Fitting a nanobody to a VapC toxin

The surface this nanobody covers on its target, a VapC family toxin from a Veillonella type II toxin-antitoxin system, is built mostly from helices and their adjoining loops. Leucines, isoleucines and a phenylalanine offer greasy footholds, with charged side chains and exposed backbone around them.

The target: MNILLDTHILLWLLFDDSKLSNNCKNILSSQDTYIFFSVISLWEIEIKHNKYPDRFPYDAEIVYKLAKQSGLRLLSLSPENIFMIRTLTRTESAKAHHDPFDKIMISQAKAERMQFITHDELLLGYNEPCVSWV

The starting nanobody: QVQLQESGGGLVQPGGSLRLSCAASGSISSFLKLGWYRQDPGKGRELVALIADGFLTSYAGSVKGRFTISRDNAKNTVYLEMSSLKPEDTAVYYCNAARNEGKFLVAFFWGQGTQVTVSS

Predicted complex (target, then binder):
């Protein structure tokens, strides 16, 4: 199974694993699982590092190197990943979602047939079986 | 398992300096990441300084230019040199280390913490 991490799960994995549930840790440690992080997460991290250097004291280069050394695989952004954005829908009762980073990463997971894992309940409002709350 | 023990905390006046030490019970040369975190009462731990990939350093914006992280592999010790200390630096400081455990996950090791108090 191929898994794509949202940015918060990526950062918790690298810097504060106490925020990962035991279920999340079990999924990530499975032998049948390959774990990816998006180039979009690196972009988000660089923006947040520059804007909030106390909350995000690590830049995209450090995150990239730690992720690679931890055995995670980089998912680059393709045009097909972007085209998939137009196919995303939310259920009629779902609260609004405005985070462009999460939206494009869900599109990447859909296009690449990956499971996108998150701890953000707002993302369950997408009509997408590829989004899993952990 | 690797055990980490912090020392060097204490009470210091604003503008003062402290050196924190973190002694490891084993070799630190194999770790992906070595770092210092701090925690105010009622808040989560926040990263203050780290060494990644053996030599890349990073600092929280509020300590940049005042704190320096370093390592001594021969002594299996990580240091945090703290200067120009401010009351806002008052916290419990934790040493942290991380390494691969032969799976896709990283194993984390934490010290017990050492108190730093900056007040006049």
């Amino acid at each position: 199974m191929n898994i794509l991490l949202d940015t918060h799960i990526l950062l918790w994995l690298l810097f504060d694993d106490s925020k990962l549930s035991n279920n999340c840790k079990n999924i990530l440690s499975s032998q049948d699982t390959y774990i990816f992080f998006s180039v979009i997460s690196l972009w988000e991290i660089e923006i947040k590092h520059n804007k909030y250097p106390d909350r995000f004291p690590y830049d995209a280069e450090i995150v990239y190197k730690l992720a690679k050394q931890s055995g995670l695989r980089l998912l680059s952004l393709s045009p097909e990943n972007i085209f998939m954005i137009r196919t995303l829908t939310r259920t009629e009762s779902a609260k609004a979602h405005h985070d462009p980073f999460d939206k494009i990463m869900i599109s990447q997971a859909k296009a690449e047939r990956m499971q996108f894992i998150t701890h953000d309940e707002l993302l369950l409002g997408y009509n997408e079986p590829c989004v899993s709350w952990v | 398992q690797v055990q980490l023990q912090e020392s060097g905390g204490g009470l210091v006046q604003p503008g003062g300096s402290l050196r924190l030490s973190c002694a490891a019970s084993g070799s630190i040369s194999s770790f992906l990441k070595l770092g210092w975190y701090r925690q105010d009462p009622g808040k989560g731990r926040e990263l203050v300084a780290l060494i990644a990939d053996g030599f890349l350093t990073s600092y929280a914006g509020s300590v940049k230019g005042r704190f320096t992280i370093s390592r001594d592999n021969a002594k299996n010790t990580v240091y945090l040199e703290m200067s120009s200390l401010k009351p806002e630096d008052t916290a419990v400081y934790y040493c942290n280390a991380a390494r691969n455990e032969g799976k896709f996950l990283v194993a984390f090791f934490w010290g017990q913490g050492t108190q730093v108090t900056v007040s006049s």

Each chain is numbered sequentially, without an antibody numbering scheme. Nothing here is measured: the structures are modelled, and the effect of each swap is deduced from how a prediction rates the interface. Every design is compared with the baseline, the best so far, and every swap is in the binder.

We begin with F104I in the binder's CDR3 loop, where the phenylalanine rests against the target's I35. The design ranks better and becomes the baseline. Yet the isoleucine finds no consistent partner, and the binder's L105 loses the target's K25, so the contacts do not explain the gain.

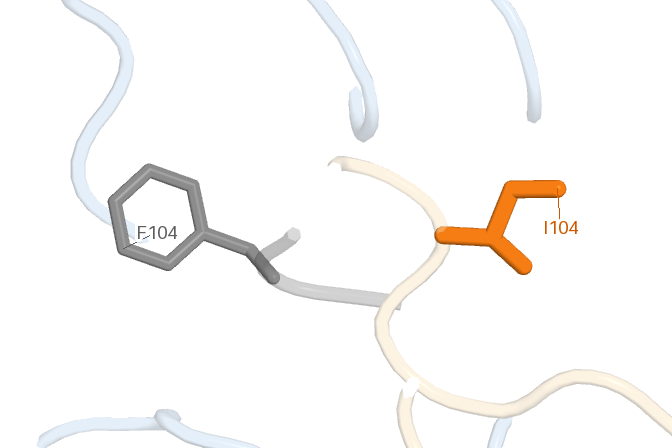
F104I, with the old binder overlaid on the new pose, the old side chain gray and the new one orange; target residues, blue in these close-ups, are too distant to appear here. Here and below, any dashes link polar atoms that lie close in one sampled model; the text counts only contacts that most of the models share.

A52I+L56Y changes CDR2, where A52 touches the target's L66 and L56 lies against its I62 and K65. The pair is disfavored by the calculation. I52 still reaches the same leucine, but Y56 makes no lasting contact, and the binder's K33 loses the target's F15 and L66. The added bulk may unsettle the fit against this helix.

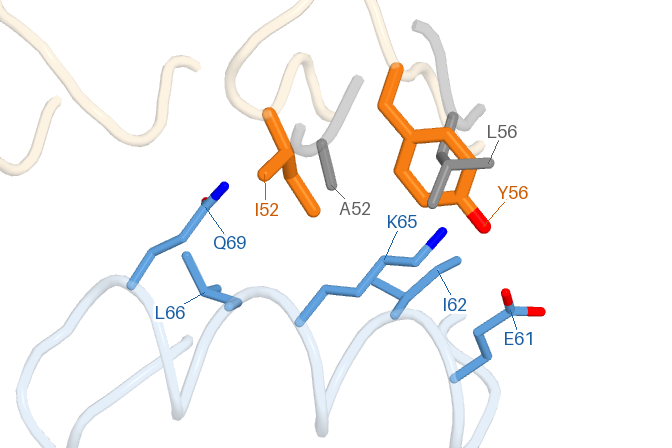
A52I+L56Y beside the target's E61, I62, K65, L66 and Q69.

N100L replaces a CDR3 asparagine that hydrogen bonds to the backbone of the target's S70. It ranks lower. Leucine sits against that serine but cannot form the bond, and new contacts farther along CDR3 apparently do not compensate. Exposed backbone seems to prefer a polar partner here.

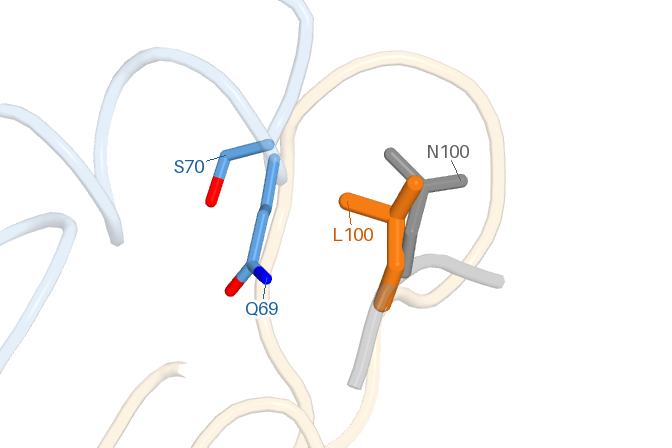
N100L beside the target's Q69 and S70.

In A52I+I104Y, the old alanine touches the target's L66, while the old isoleucine has no regular partner. This design comes out behind in the prediction, although both new residues make more contact. I52 spans the target's I62, K65 and L66, and Y104 bonds to the backbone of its T33 and lies against Y34, I35, G71 and L72. However, the salt bridge from the binder's D53 to the target's K65 disappears, which may outweigh those additions.

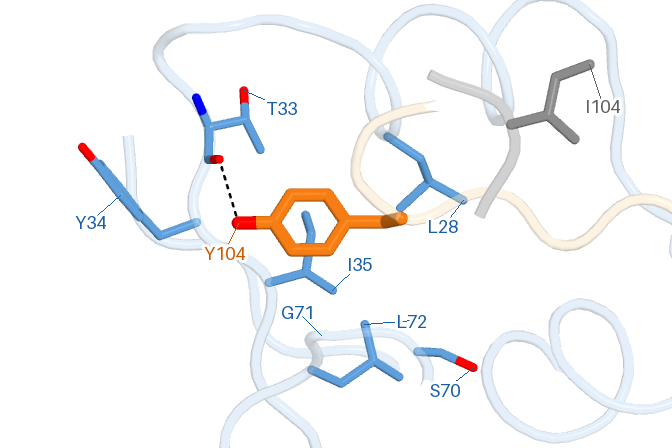
I104Y near the target's T33, Y34, I35, G71 and L72, with the old binder overlaid on the new pose.

L56Y+I104Y puts tyrosines in place of the leucine on the target's I62 and K65 and the unpartnered isoleucine. It ranks far worse. Y104 settles much as before, while Y56 hydrogen bonds to the target's K65 and gives up I62. The binder's D53 again loses its salt bridge, a plausible cost, and its K33 loses the target's L66. Since A52I, L56Y and I104Y appear only in pairs, none can be blamed individually.

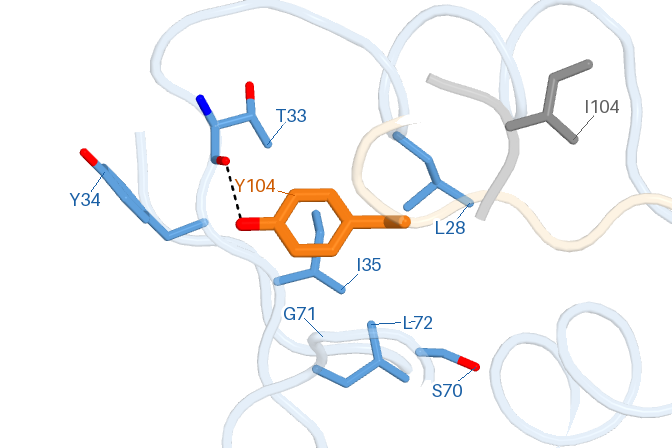
I104Y near the target's L28, T33, Y34 and I35, with the old binder overlaid on the new pose.

D53F changes the CDR2 aspartate itself, which forms that salt bridge with the target's K65 and a hydrogen bond with its Q69. The swap is predicted to be severely damaging. The binder cannot be placed reliably, so there are no new contacts to read. A large, uncharged ring can supply neither interaction and probably suits this polar spot poorly.

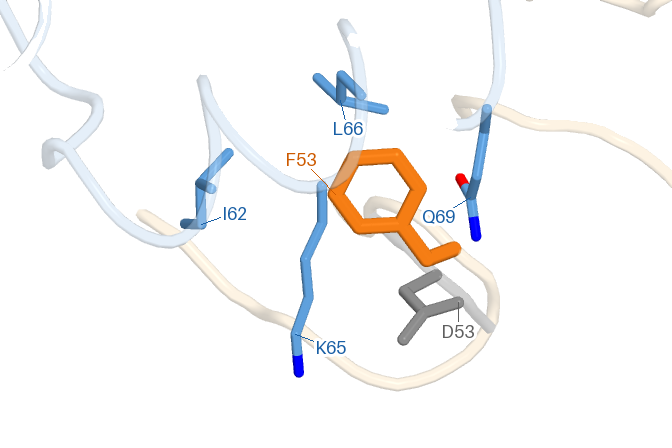
D53F laid onto the earlier design's pose, near the target's I62, K65, L66 and Q69.

D53A+F108M swaps the same aspartate along with a CDR3 phenylalanine that covers the target's L14, F15 and D17. The design ranks worse. M108 keeps those partners and adds the target's D16, while A53 merely rests against its K65. Losing the charge pair is a likely cause, though the methionine may contribute.

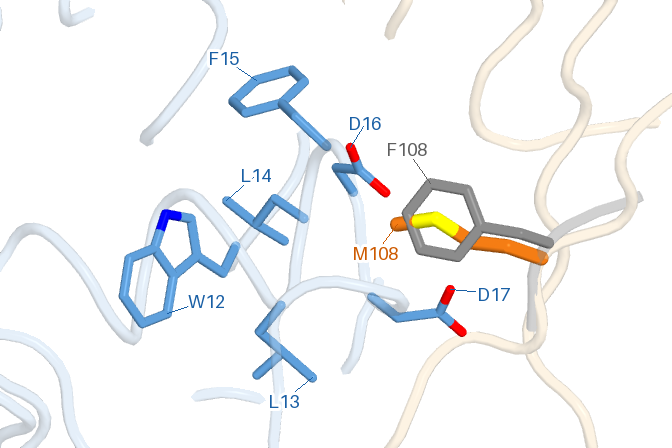
F108M beside the target's L14, F15, D16 and D17.

K103R+L105F alters CDR3, where K103 bonds to the backbone of the target's S30 and L105 touches its L13 and I35. The calculation disfavors it. R103 keeps the bond and adds another to the backbone of the target's T33, while F105 retains only L13. The lost hydrophobic contact could matter, but the two effects cannot be separated.

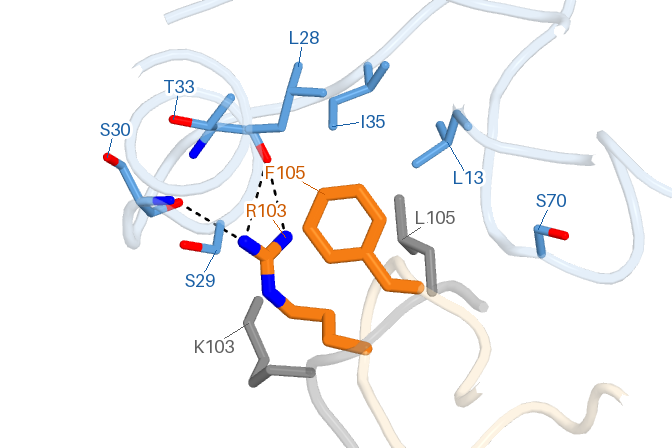
K103R+L105F near the target's L13, S30, T33 and I35, with the old binder overlaid on the new pose.

K33Y+V106L replaces a CDR1 lysine lying against the target's F15 and L66 and a CDR3 valine touching its L13. The pair comes out ahead in the prediction, and the baseline now carries both swaps along with F104I. Y33 keeps the lysine's partners and hydrogen bonds to the backbone of the target's L14, a residue that L106 now touches too. Tyrosine plausibly suits this patch by offering a ring to the greasy side chains and a hydroxyl to the backbone, although the credit belongs to the pair.

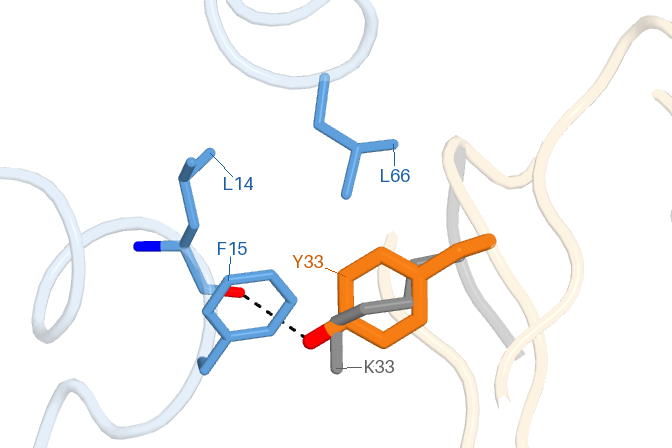
K33Y beside the target's L14, F15 and L66.

Y59L changes a CDR2 tyrosine that only grazes the target's H49, P53 and P57. It is predicted to be tolerated, ranking about level, and the baseline stays. The leucine just brushes the target's P57. A few contacts elsewhere fade, but this side chain seems to carry little of the interface.

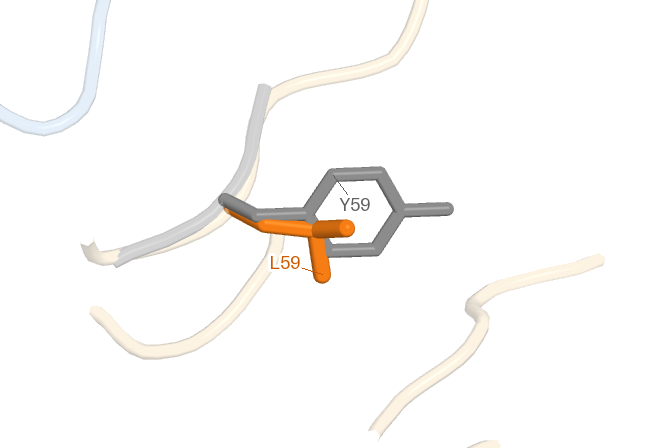
Y59L, with no target residue near enough to be drawn.

L106F enlarges the CDR3 residue resting on the target's L14. It ranks lower. The ring keeps that contact and reaches the target's S70, but the binder's L32 loses the same serine and its A52 loses the target's I62. Phenylalanine may be taking up room at its neighbors' expense.

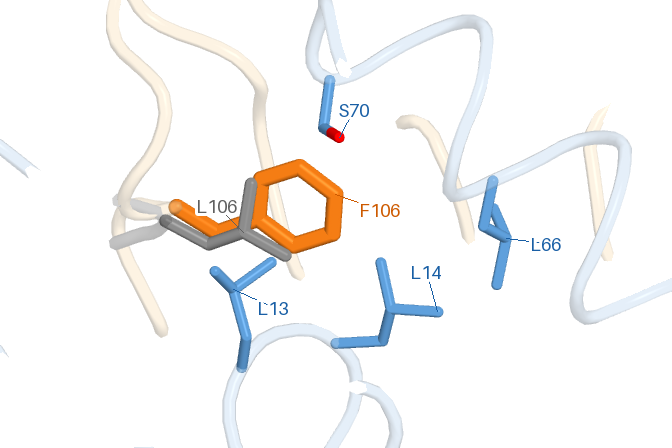
L106F among the target's L13, L14, L66 and S70.

Y59A+F108L shrinks both the peripheral tyrosine and the phenylalanine covering the target's L14, F15 and D17. The design falls behind in the prediction. A59 skims the target's P57, while L108 holds only its D17, and the binder's K103 loses backbone bonds. Given the earlier tolerance at position 59, uncovering the hydrophobic patch is the likelier cause, though this is not isolated.

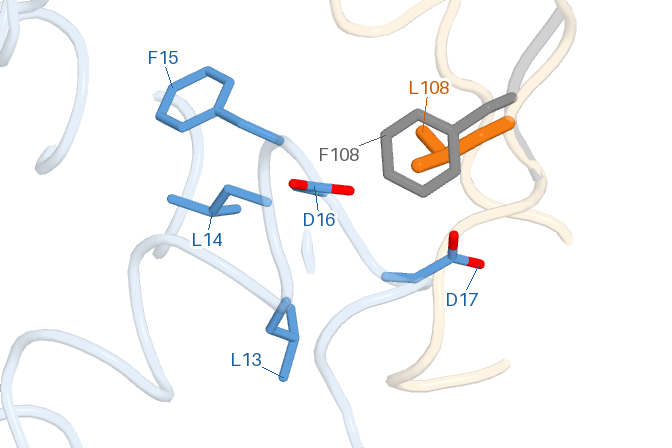
F108L beside the target's L14, F15 and D17.

S58D replaces a CDR2 serine that touches the target's I62. The ranking is essentially unchanged, so the baseline stands. The aspartate keeps that contact, adds the target's Y58 and bonds to the backbone of its D59. It also sits near that residue's negative charge, and repulsion may cancel the benefit.

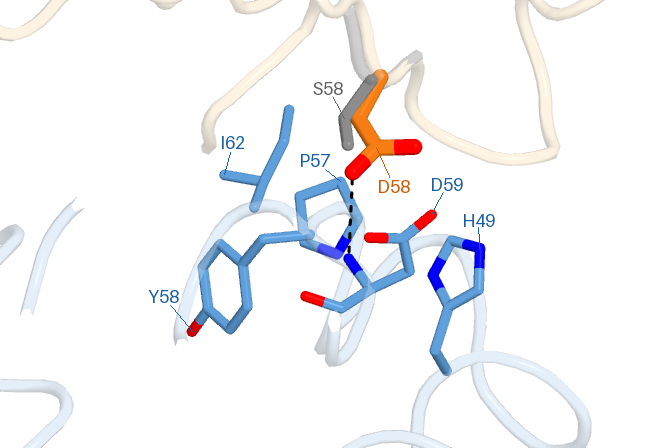
S58D beside the target's P57, Y58, D59 and I62.

Y33S+D53N removes the tyrosine engaging the target's L14, F15 and L66, and the aspartate whose backbone, in this baseline, bonds to the target's K65. It is strongly disfavored by the calculation. S33 hardly reaches the target's L66, and N53 bonds to its Q69 instead of K65. Losing the ring and losing the negative charge could both contribute.

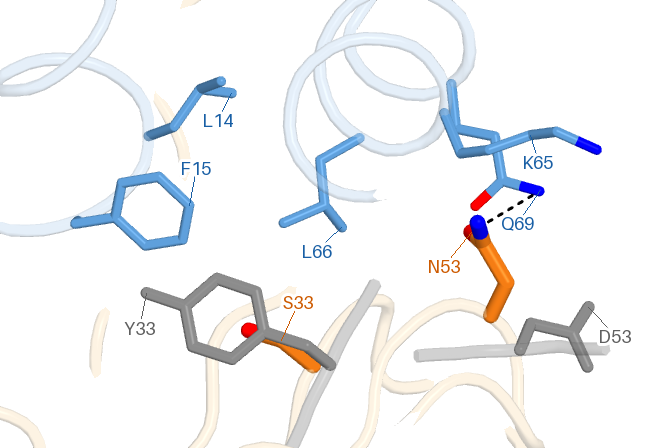
Y33S+D53N near the target's L14, F15, K65, L66 and Q69.

S58G+L105F changes the serine on the target's I62 and the leucine that now lies against its K25 and L28. The design ranks higher and becomes the baseline. G58 makes only faint contact, but the binder's adjacent Y59 gains a backbone-to-backbone bond with the target's P57, perhaps through glycine's flexibility. F105 spreads over the target's L13, K25, L28 and S29. L105F also appeared in a design that ranked worse, so its value may depend on its surroundings, or the glycine may supply the gain.

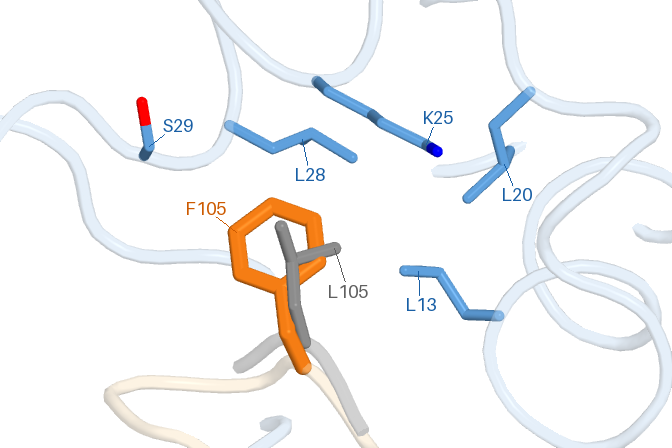
L105F among the target's L13, L20, K25, L28 and S29.

The best design overall is therefore K33Y+S58G+F104I+L105F+V106L. It ranks far better than the start, and its interface is predicted with confidence.

Its sequence: QVQLQESGGGLVQPGGSLRLSCAASGSISSFLYLGWYRQDPGKGRELVALIADGFLTGYAGSVKGRFTISRDNAKNTVYLEMSSLKPEDTAVYYCNAARNEGKIFLAFFWGQGTQVTVSS

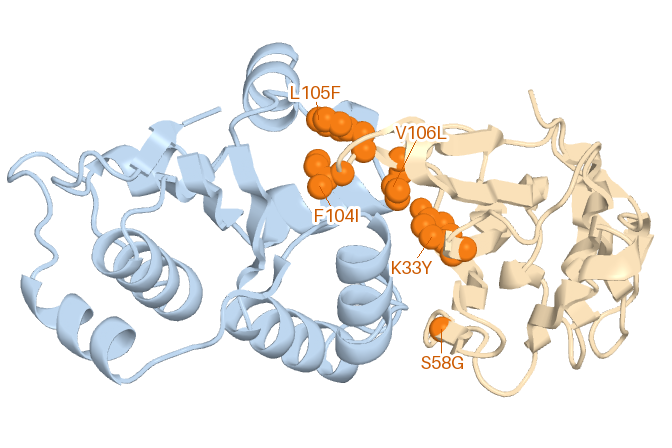
The final complex, with the target pale blue, the binder pale orange and the side chains that differ from the start as orange spheres.

On this target, the predictions favor hydrophobic cover for L13, L14 and F15, supplied by the binder's Y33 and its CDR3 residues I104, F105, L106 and F108. Rings suit binder positions 33, 105 and 108 in the best design, though none was tested alone. Leucine is preferred to phenylalanine at 106, and isoleucine to phenylalanine at 104, where it ends up touching the target's L13, I35, G71 and L72. The binder's L50 and L56 cover the target's I62, and its framework L47 covers P57 and Y58.

Around these patches, the predictions favor polar partners: the binder's D53 for the target's K65, and its N100 for the backbone at the target's Q69 and S70. The binder's K103 bonds to the backbone of the target's L28, S30 and T33, and its G61 and S62 hold the target's loop at P53 and D54, although those two were never varied. Binder positions 58 and 59 appear more forgiving.

The changes to avoid, going by the calculation, are removing the charge at binder position 53, making 100 hydrophobic, adding bulk at 52 or 56, and shrinking 33 or 108, bearing in mind that several of these were seen only in pairs. Extra contacts often fail to help when they come at the cost of those already holding the modelled interface together.